Antibody Fv variants against a bacterial DUF7660 domain-containing protein

The starting design is an antibody Fv that sits against the helices and C-terminal tail of a bacterial DUF7660 domain-containing protein, using mainly its heavy chain.

Target: MDLHEQLAEVMDATTFLAFVHALAADKRANNAWENTNVEAFLDAAIAWAEVSEFGIRQGLSPSNPWAQFATFLYCGKIYE

Starting design: VH: QVQLVESGGGVVQPGRSLRLSCAASGFILIHKDTHWVRQAPGKGLEWVAIIFGLIGATYYADSVKGRFTISRDNSKNTLHLQMNSLRAEDTAIYYCARMKFYREDGETSYGLAVWGQGTTVTVSS VL: QSVLTQPPSVSEAPRQRVTISCSGSSSNSDLRGINWYQQFPGKAPKLLIYYYDKRASGVSDRFSGSKSGTSASLAISGLQSEDEAYYYCAAYDIGLSATVFGGGTKLTVL

Structure prediction before any mutation:
């Protein structure tokens, strides 16, 4: 299951942590990341959270904050 | 190397439909926030629509809401604008553009960093 | 809804300095900085300045931006004939999920 598909399944602490394990493994496998240092990663995650009202403007539900947090981290990888 | 190329413009009668395409190269479109922006002859720039890269949510200018649909084809790395019920005031050059964030001094801004060359739509009888 | 107001045109002699104003009028704080775009006739716009005063890659230091409250200014020093173009201020509006453009300013170098 790729990261994007796994992200869609995040709904609680257990599935969130499983996603973060997969994200960390993705970085160790040297897969392409848009943001390759801590500062760039955090800047991208923040920029996405601000543009999207933490995902709400893009359709994420405030009743599932685990999906919001997981998406925040995924955007640290891919958002620019 | 990063490039956007629009196509599909033409001359159509009012009330008809037209579908614009924007081919992206040098990046994966589905991860990027992309816009359509138009410019009527002799006029300024007018924002038309956005599709957000990750989740694919869409927003539209009031002037086109309900008539235009922004979408993307992931297999072809292509953005589309479906334009239905065209009116004379839709006559314009249509540009696709890729948005990029900038963080400076603890603040975030968003700019249209990459533009295509545009494709011309003329709606006339 | 947010509106960005620019003068329709400005002109100045070669080698001189010109400024183009951009006045924001917004009842909310959803605008995220002012950017400037340059557009030559028949060409696509090009990002020139982002977040009020930061130059995009490859942009000459003859171009500078500044901020005053809700307003912004673009300044061009050492004017050259190739600077003749339209200049647009713009901002992304979080609340609308849209880019808001000013009306554009035509620069003429006389």
């Amino acid at each position: 299951m790729d990261l994007h598909e796994q992200l869609a399944e995040v709904m609680d602490a257990t599935t969130f942590l499983a996603f973060v394990h997969a994200l960390a493994a993705d970085k160790r496998a040297n897969n392409a990341w848009e943001n390759t240092n801590v500062e760039a990663f955090l800047d991208a995650a923040i920029a996405w959270a601000e543009v999207s009202e933490f995902g709400i403007r893009q359709g994420l539900s405030p009743s599932n904050p685990w999906a919001q947090f997981a998406t925040f981290l995924y955007c640290g990888k891919i958002y620019e | 190397q990063v490039q956007l190329v629009e196509s599909g413009g033409g001359v159509v009668q009012p009330g008809r439909s037209l579908r614009l395409s924007c081919a992206a190269s040098g990046f994966i479109l589905i991860h990027k926030d992309t816009h359509w922006v138009r410019q009527a002859p002799g006029k300024g720039l007018e924002w038309v629509a956005i599709i957000f890269g990750l989740i694919g949510a869409t927003y539209y200018a009031d002037s086109v809401k309900g008539r235009f649909t922004i979408s993307r084809d992931n297999s072809k790395n292509t953005l589309h604008l479906q334009m239905n019920s065209l009116r004379a005031e839709d006559t314009a050059i249509y540009y696709c553009a890729r948005m990029k964030f900038y963080r400076e001094d603890g603040e975030t801004s968003y700019g249209l960093a990459v533009w295509g060359q545009g494709t011309t739509v003329t709606v006339s009888s | 809804q947010s509106v960005l107001t620019q003068p329709p045109s400005v002109s100045e002699a070669p080698r001189q300095r010109v400024t183009i104003s951009c006045s924001g009028s917004s009842s909310n704080s959803d605008l995220r900085g002012i950017n400037w775009y340059q557009q030559f006739p028949g060409k696509a716009p090009k990002l020139l300045i982002y977040y009020y005063d930061k130059r995009a890659s490859g942009v000459s230091d003859r171009f500078s931006g500044s901020k005053s409250g809700t307003s912004a200014s673009l300044a061009i020093s050492g004017l050259q004939s190739e600077d003749e173009a339209y200049y647009y201020c713009a901002a992304y509006d979080i609340g609308l999920s849209a880019t808001v453009f000013g009306g554009g300013t035509k620069l003429t170098v006389l």

Binder residues are marked HC (heavy chain) or LC (light chain), and unmarked residues are the target's. Numbering is sequential along each chain, with no antibody scheme applied. CDR-H1 meets the tail, Ile78 to Glu80, while CDR-H3 spans that tail and the helix from Asp43 to Val51. CDR-H2 and CDR-L3 gather around Val51, Arg57 and Gln58. Every structure and outcome here is a computational prediction, and none was measured in a lab.

1. HC Tyr110Met replaces a ring that lies against Ala47 and Val51 and hydrogen-bonds to the backbone of both. Computed binding holds level, so the starting design remains the reference, the best so far on which each variant is built. Methionine touches only Val51, suggesting that the tyrosine's hydrogen bonds are dispensable.

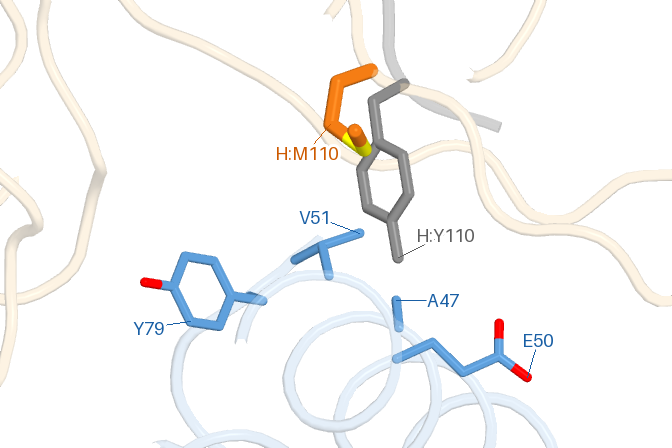
HC Tyr110Met, with the old side chain gray, the new one orange, and target Ala47, Glu50, Val51 and Tyr79 blue. Each close-up shows one of several predicted models, with close polar atoms joined by dashes; the description keeps to bonds found in a majority of the models.

2. HC Lys100Arg/HC Thr108Ile/LC Tyr92Trp changes a lysine resting on Glu80, a threonine that touches Ala47 and hydrogen-bonds to Glu50, and a tyrosine against Val51. Computed binding goes down. Arginine gains a salt bridge to Glu80, isoleucine meets Ala47 and Val51 but cannot bond to Glu50, and tryptophan finds no lasting contact. Either loss could contribute.

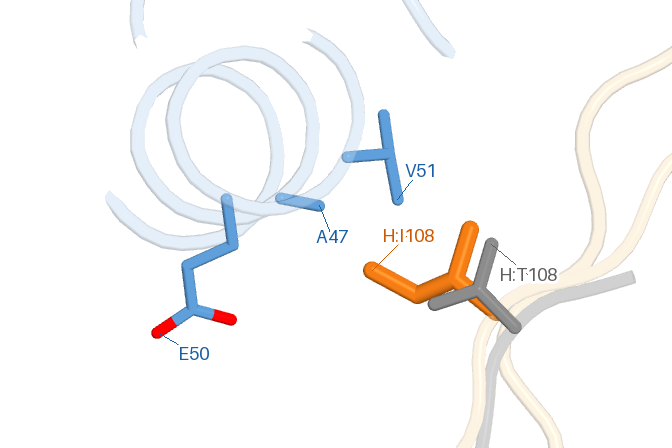
HC Thr108Ile near Ala47, Glu50 and Val51, with the old binder laid onto the new pose.

3. HC Arg103Met removes a salt bridge to Asp43 from a side chain that also lies along Asp43 and Ile46. There is no appreciable change in computed binding. Methionine still lies against both residues, so a long, flexible chain may matter more here than charge.

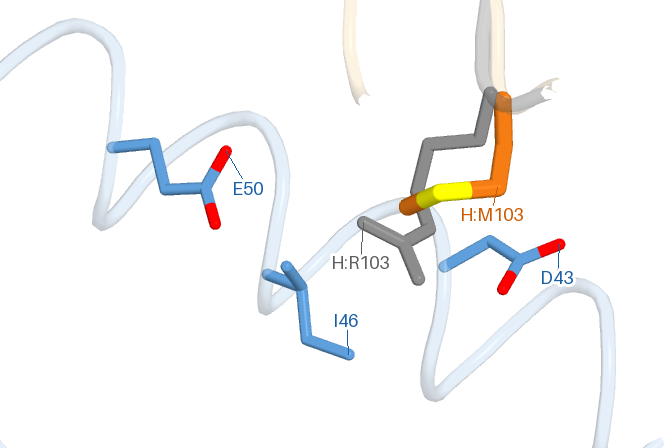
HC Arg103Met beside Asp43, Ile46 and Glu50.

4. HC Asp33Thr alters the aspartate that contacts and hydrogen-bonds to Tyr79. Computed binding goes down sharply. Threonine only grazes Tyr79, and the likely cost is leaving that tyrosine without a replacement partner.

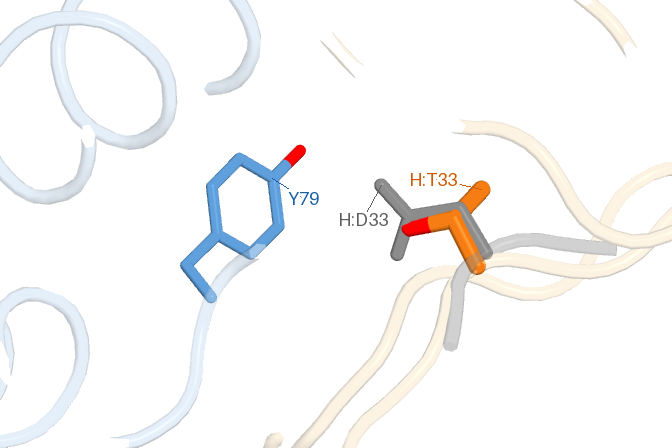
HC Asp33Thr next to Tyr79.

5. HC Ala57Ile enlarges a small residue sitting against Gln58, and computed binding goes down. Isoleucine touches the same glutamine, so the contacts do not explain the drop.

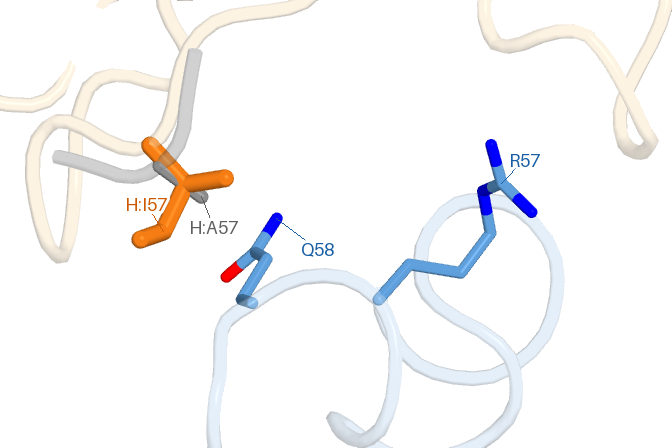
HC Ala57Ile with target Arg57 and Gln58.

6. HC Tyr110Ala strips away the ring and hydroxyl that engage Ala47 and Val51. Computed binding stays about the same. Alanine makes no consistent contact, which again argues that the tyrosine is optional, although new hydrogen bonds from CDR-H1 to Tyr74 and the Ile78 backbone may compensate.

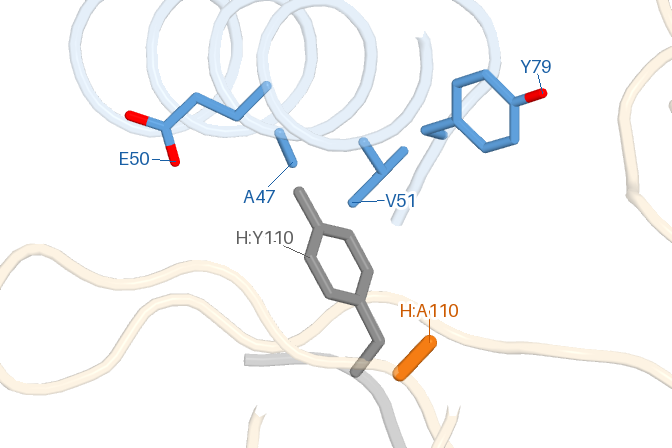
HC Tyr110Ala among Ala47, Glu50, Val51 and Tyr79.

7. HC Thr108Arg puts a long, charged side chain where threonine touches Ala47 and bonds to Glu50. This sends computed binding far down. Arginine forms a salt bridge with Asp43 and lies on Ile46 and Ala47, but the Glu50 bond is gone and HC Arg103 loses Ile46. The newcomer probably competes with HC Arg103 for the same patch.

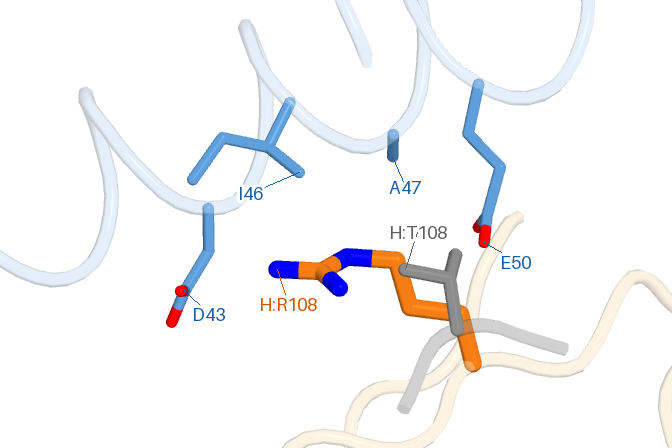
HC Thr108Arg with Asp43, Ile46, Ala47 and Glu50.

8. HC Arg98Lys swaps the positive partner in a salt bridge to Glu80. Computed binding goes up, and this variant becomes the reference. Lysine keeps the bridge, so the contacts offer no clear cause; its smaller charged group may simply fit more easily.

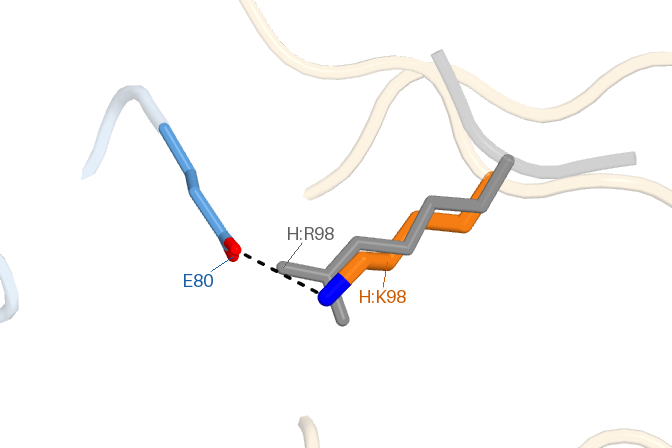
HC Arg98Lys beside Glu80.

9. HC Asp33Asn/HC Arg103Lys/HC Thr108Ser makes conservative changes to the partners of Tyr79, of Asp43 and Ile46, and of Ala47 and Glu50, respectively. Together they bring computed binding down. Asparagine retains the hydrogen bond to Tyr79 without the packing, lysine touches Asp43 but loses the salt bridge and Ile46, and serine preserves threonine's contacts. The first two mutations look likelier causes, though neither is isolated.

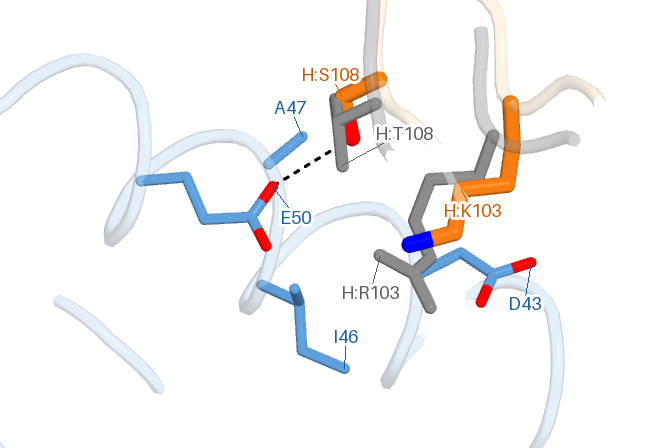
HC Arg103Lys/HC Thr108Ser near Asp43, Ile46, Ala47 and Glu50.

10. HC Phe101Leu changes a residue nestled among Asp43, Ala44, Ala47, Tyr79 and Glu80, with a main-chain hydrogen bond to the Glu80 backbone. Computed binding goes down steeply. Leucine reaches only Ala47 and Tyr79, and the backbone bond disappears. The broad, flat ring seems necessary to span helix and tail.

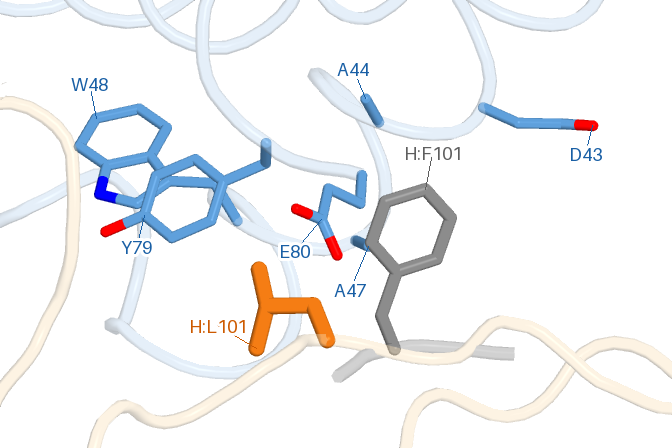
HC Phe101Leu among Asp43, Ala44, Ala47, Trp48, Tyr79 and Glu80.

11. HC Lys100Asn shortens and neutralizes the lysine resting on Glu80. Computed binding is essentially unmoved. Asparagine rests there too, so this contact apparently needs no positive charge.

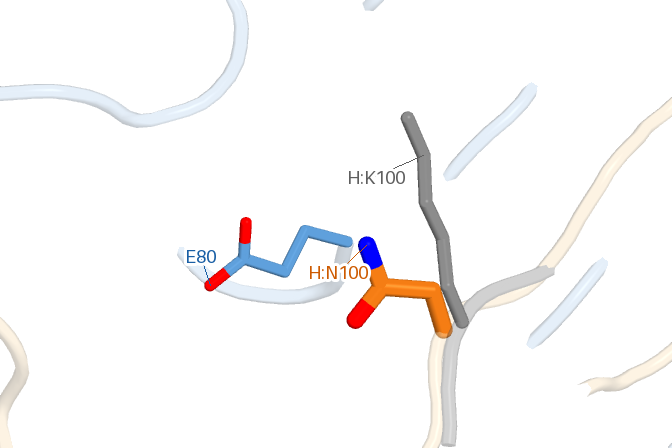
HC Lys100Asn next to Glu80.

12. HC Ile55Arg replaces a hydrophobic residue lying against Gln58 and Leu60. Computed binding goes up, and the mutation joins HC Arg98Lys in the reference. Arginine keeps the Leu60 contact and hydrogen-bonds to the Gln58 backbone, while HC His31 gains a bond to Tyr74. Its aliphatic stem plausibly stands in for isoleucine as its tip satisfies a carbonyl at the end of a helix.

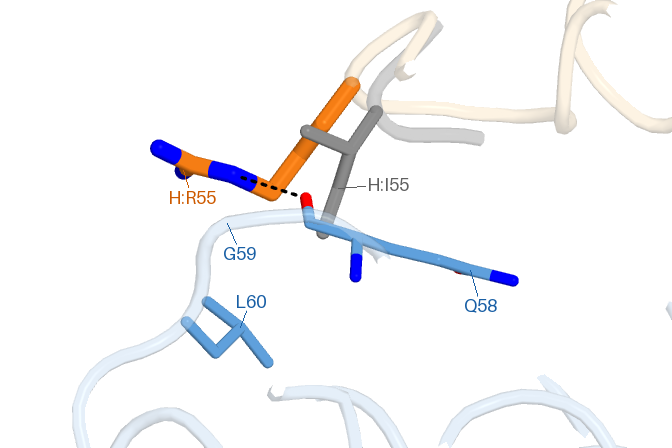
HC Ile55Arg with Gln58, Gly59 and Leu60.

13. HC Phe52Val/HC Tyr59Trp/HC Arg103Lys changes a ring against Val51 and Gln58, a tyrosine bonded to the Arg57 backbone, and the arginine on Asp43 and Ile46. For this combination, computed binding goes down. Valine keeps only Gln58, tryptophan leans on Arg57 without the bond, and lysine again loses Ile46 and the salt bridge. Each gives something up, so the cost cannot be assigned to one.

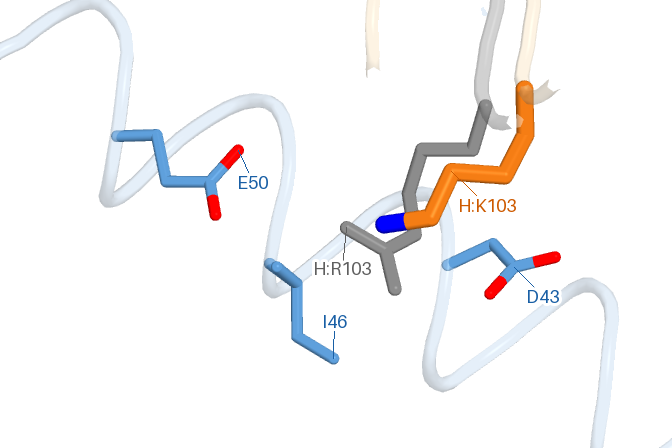
HC Arg103Lys near Asp43, Ile46 and Glu50.

14. HC Lys100Arg, now alone, changes the lysine against Glu80. Computed binding holds steady. Arginine makes the same contact, this time without a salt bridge. The position looks tolerant, which points to the other mutations as the trouble in variant 2.

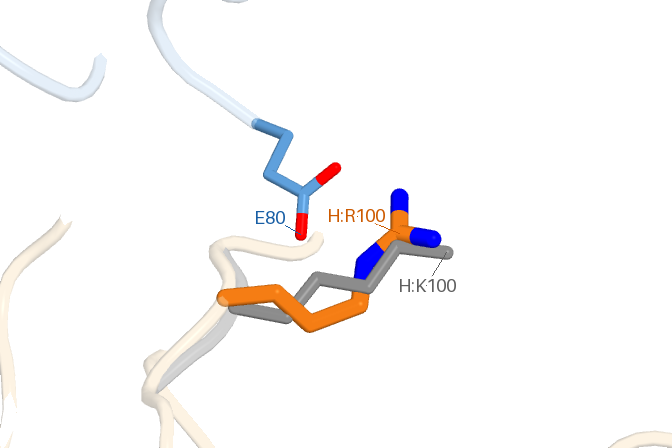
HC Lys100Arg beside Glu80.

15. HC Arg103Phe substitutes a ring for the arginine that pairs with Asp43 and lies along Ile46. Computed binding goes down. Phenylalanine touches only Asp43. Since methionine was tolerated without a charge, losing Ile46 is the more likely explanation.

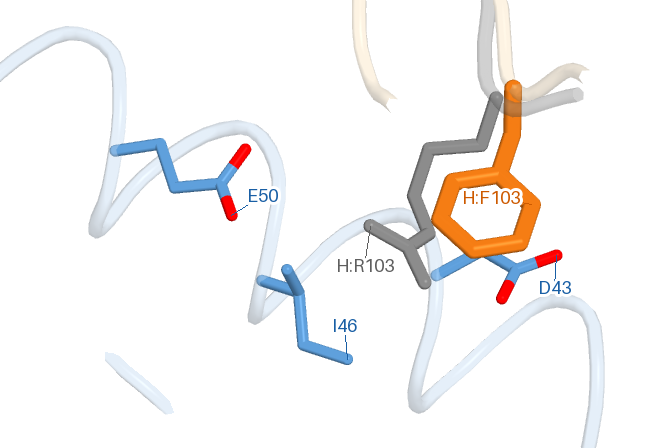
HC Arg103Phe with Asp43, Ile46 and Glu50.

16. HC Gly53Leu/HC Thr108Ser/HC Tyr110Thr changes a glycine that just brushes Gln58, the threonine on Ala47 and Glu50, and the tyrosine on Ala47 and Val51. Computed binding goes up, and all three mutations enter the reference. Leucine settles against Cys75 and Tyr79, while HC Asp33 lets go of Tyr79. Serine keeps Ala47 and the Glu50 bond and adds packing on Glu50, and the new threonine touches only Val51. HC Arg103 gains Ala47 and a salt bridge to Glu50, LC Ile94 reaches Glu53, and LC Tyr92 leaves Val51. Leucine may take over Tyr79 while the smaller CDR-H3 residues make room for the arginine, but the credit belongs to the set.

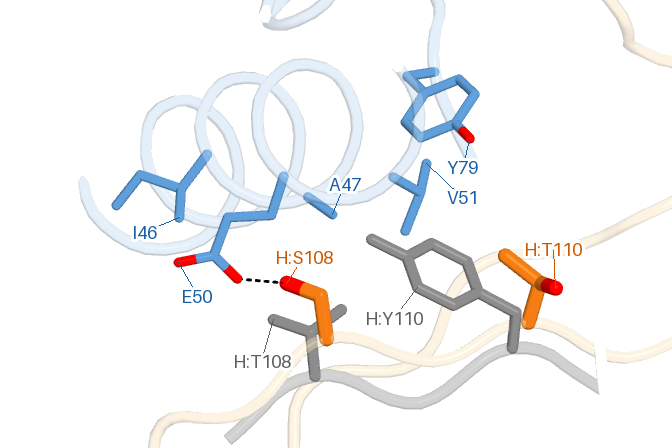
HC Thr108Ser/HC Tyr110Thr among Ile46, Ala47, Glu50, Val51 and Tyr79.

The best design overall is variant 16, carrying HC Gly53Leu/HC Ile55Arg/HC Arg98Lys/HC Thr108Ser/HC Tyr110Thr and an unchanged light chain. Its computed binding is far above that of the starting design, and its interface is predicted with confidence.

Final design: VH: QVQLVESGGGVVQPGRSLRLSCAASGFILIHKDTHWVRQAPGKGLEWVAIIFLLRGATYYADSVKGRFTISRDNSKNTLHLQMNSLRAEDTAIYYCAKMKFYREDGESSTGLAVWGQGTTVTVSS VL: QSVLTQPPSVSEAPRQRVTISCSGSSSNSDLRGINWYQQFPGKAPKLLIYYYDKRASGVSDRFSGSKSGTSASLAISGLQSEDEAYYYCAAYDIGLSATVFGGGTKLTVL

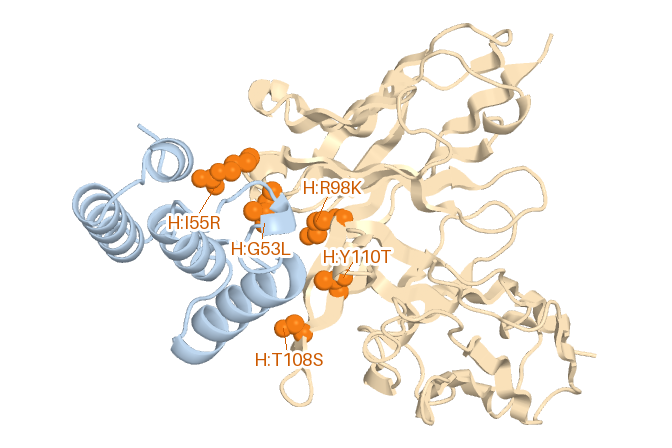
The whole final complex, with the target pale blue, the binder pale orange and the side chains that differ from the start as orange spheres.

The predictions favor a binder that holds the target's helix and tail together, with an aromatic ring at HC 101 between them. Glu80 takes salt bridges from HC Lys32 and from HC 98, where lysine is preferred to arginine. Tyr79 appears to need a close partner besides that ring, either HC Asp33 or, in the final combination, HC Leu53. Along the helix, the favored residues are a small hydroxyl side chain at HC 108 for Glu50 and a long, flexible one at HC 103 that reaches Ile46. Arginine suits HC 55 beside Leu60, although its backbone bond does not persist in the final design. HC Tyr59 and CDR-L3 supply hydrogen bonds to Arg57, whose separate worth is untested.

HC 100 and HC 110 tolerate quite different side chains. The predictions argue against leucine at HC 101, threonine at HC 33 and arginine at HC 108 most strongly, and also against isoleucine at HC 57 and phenylalanine at HC 103. Even on this acidic surface, an added salt bridge does not reliably raise computed binding when existing contacts are lost along the way.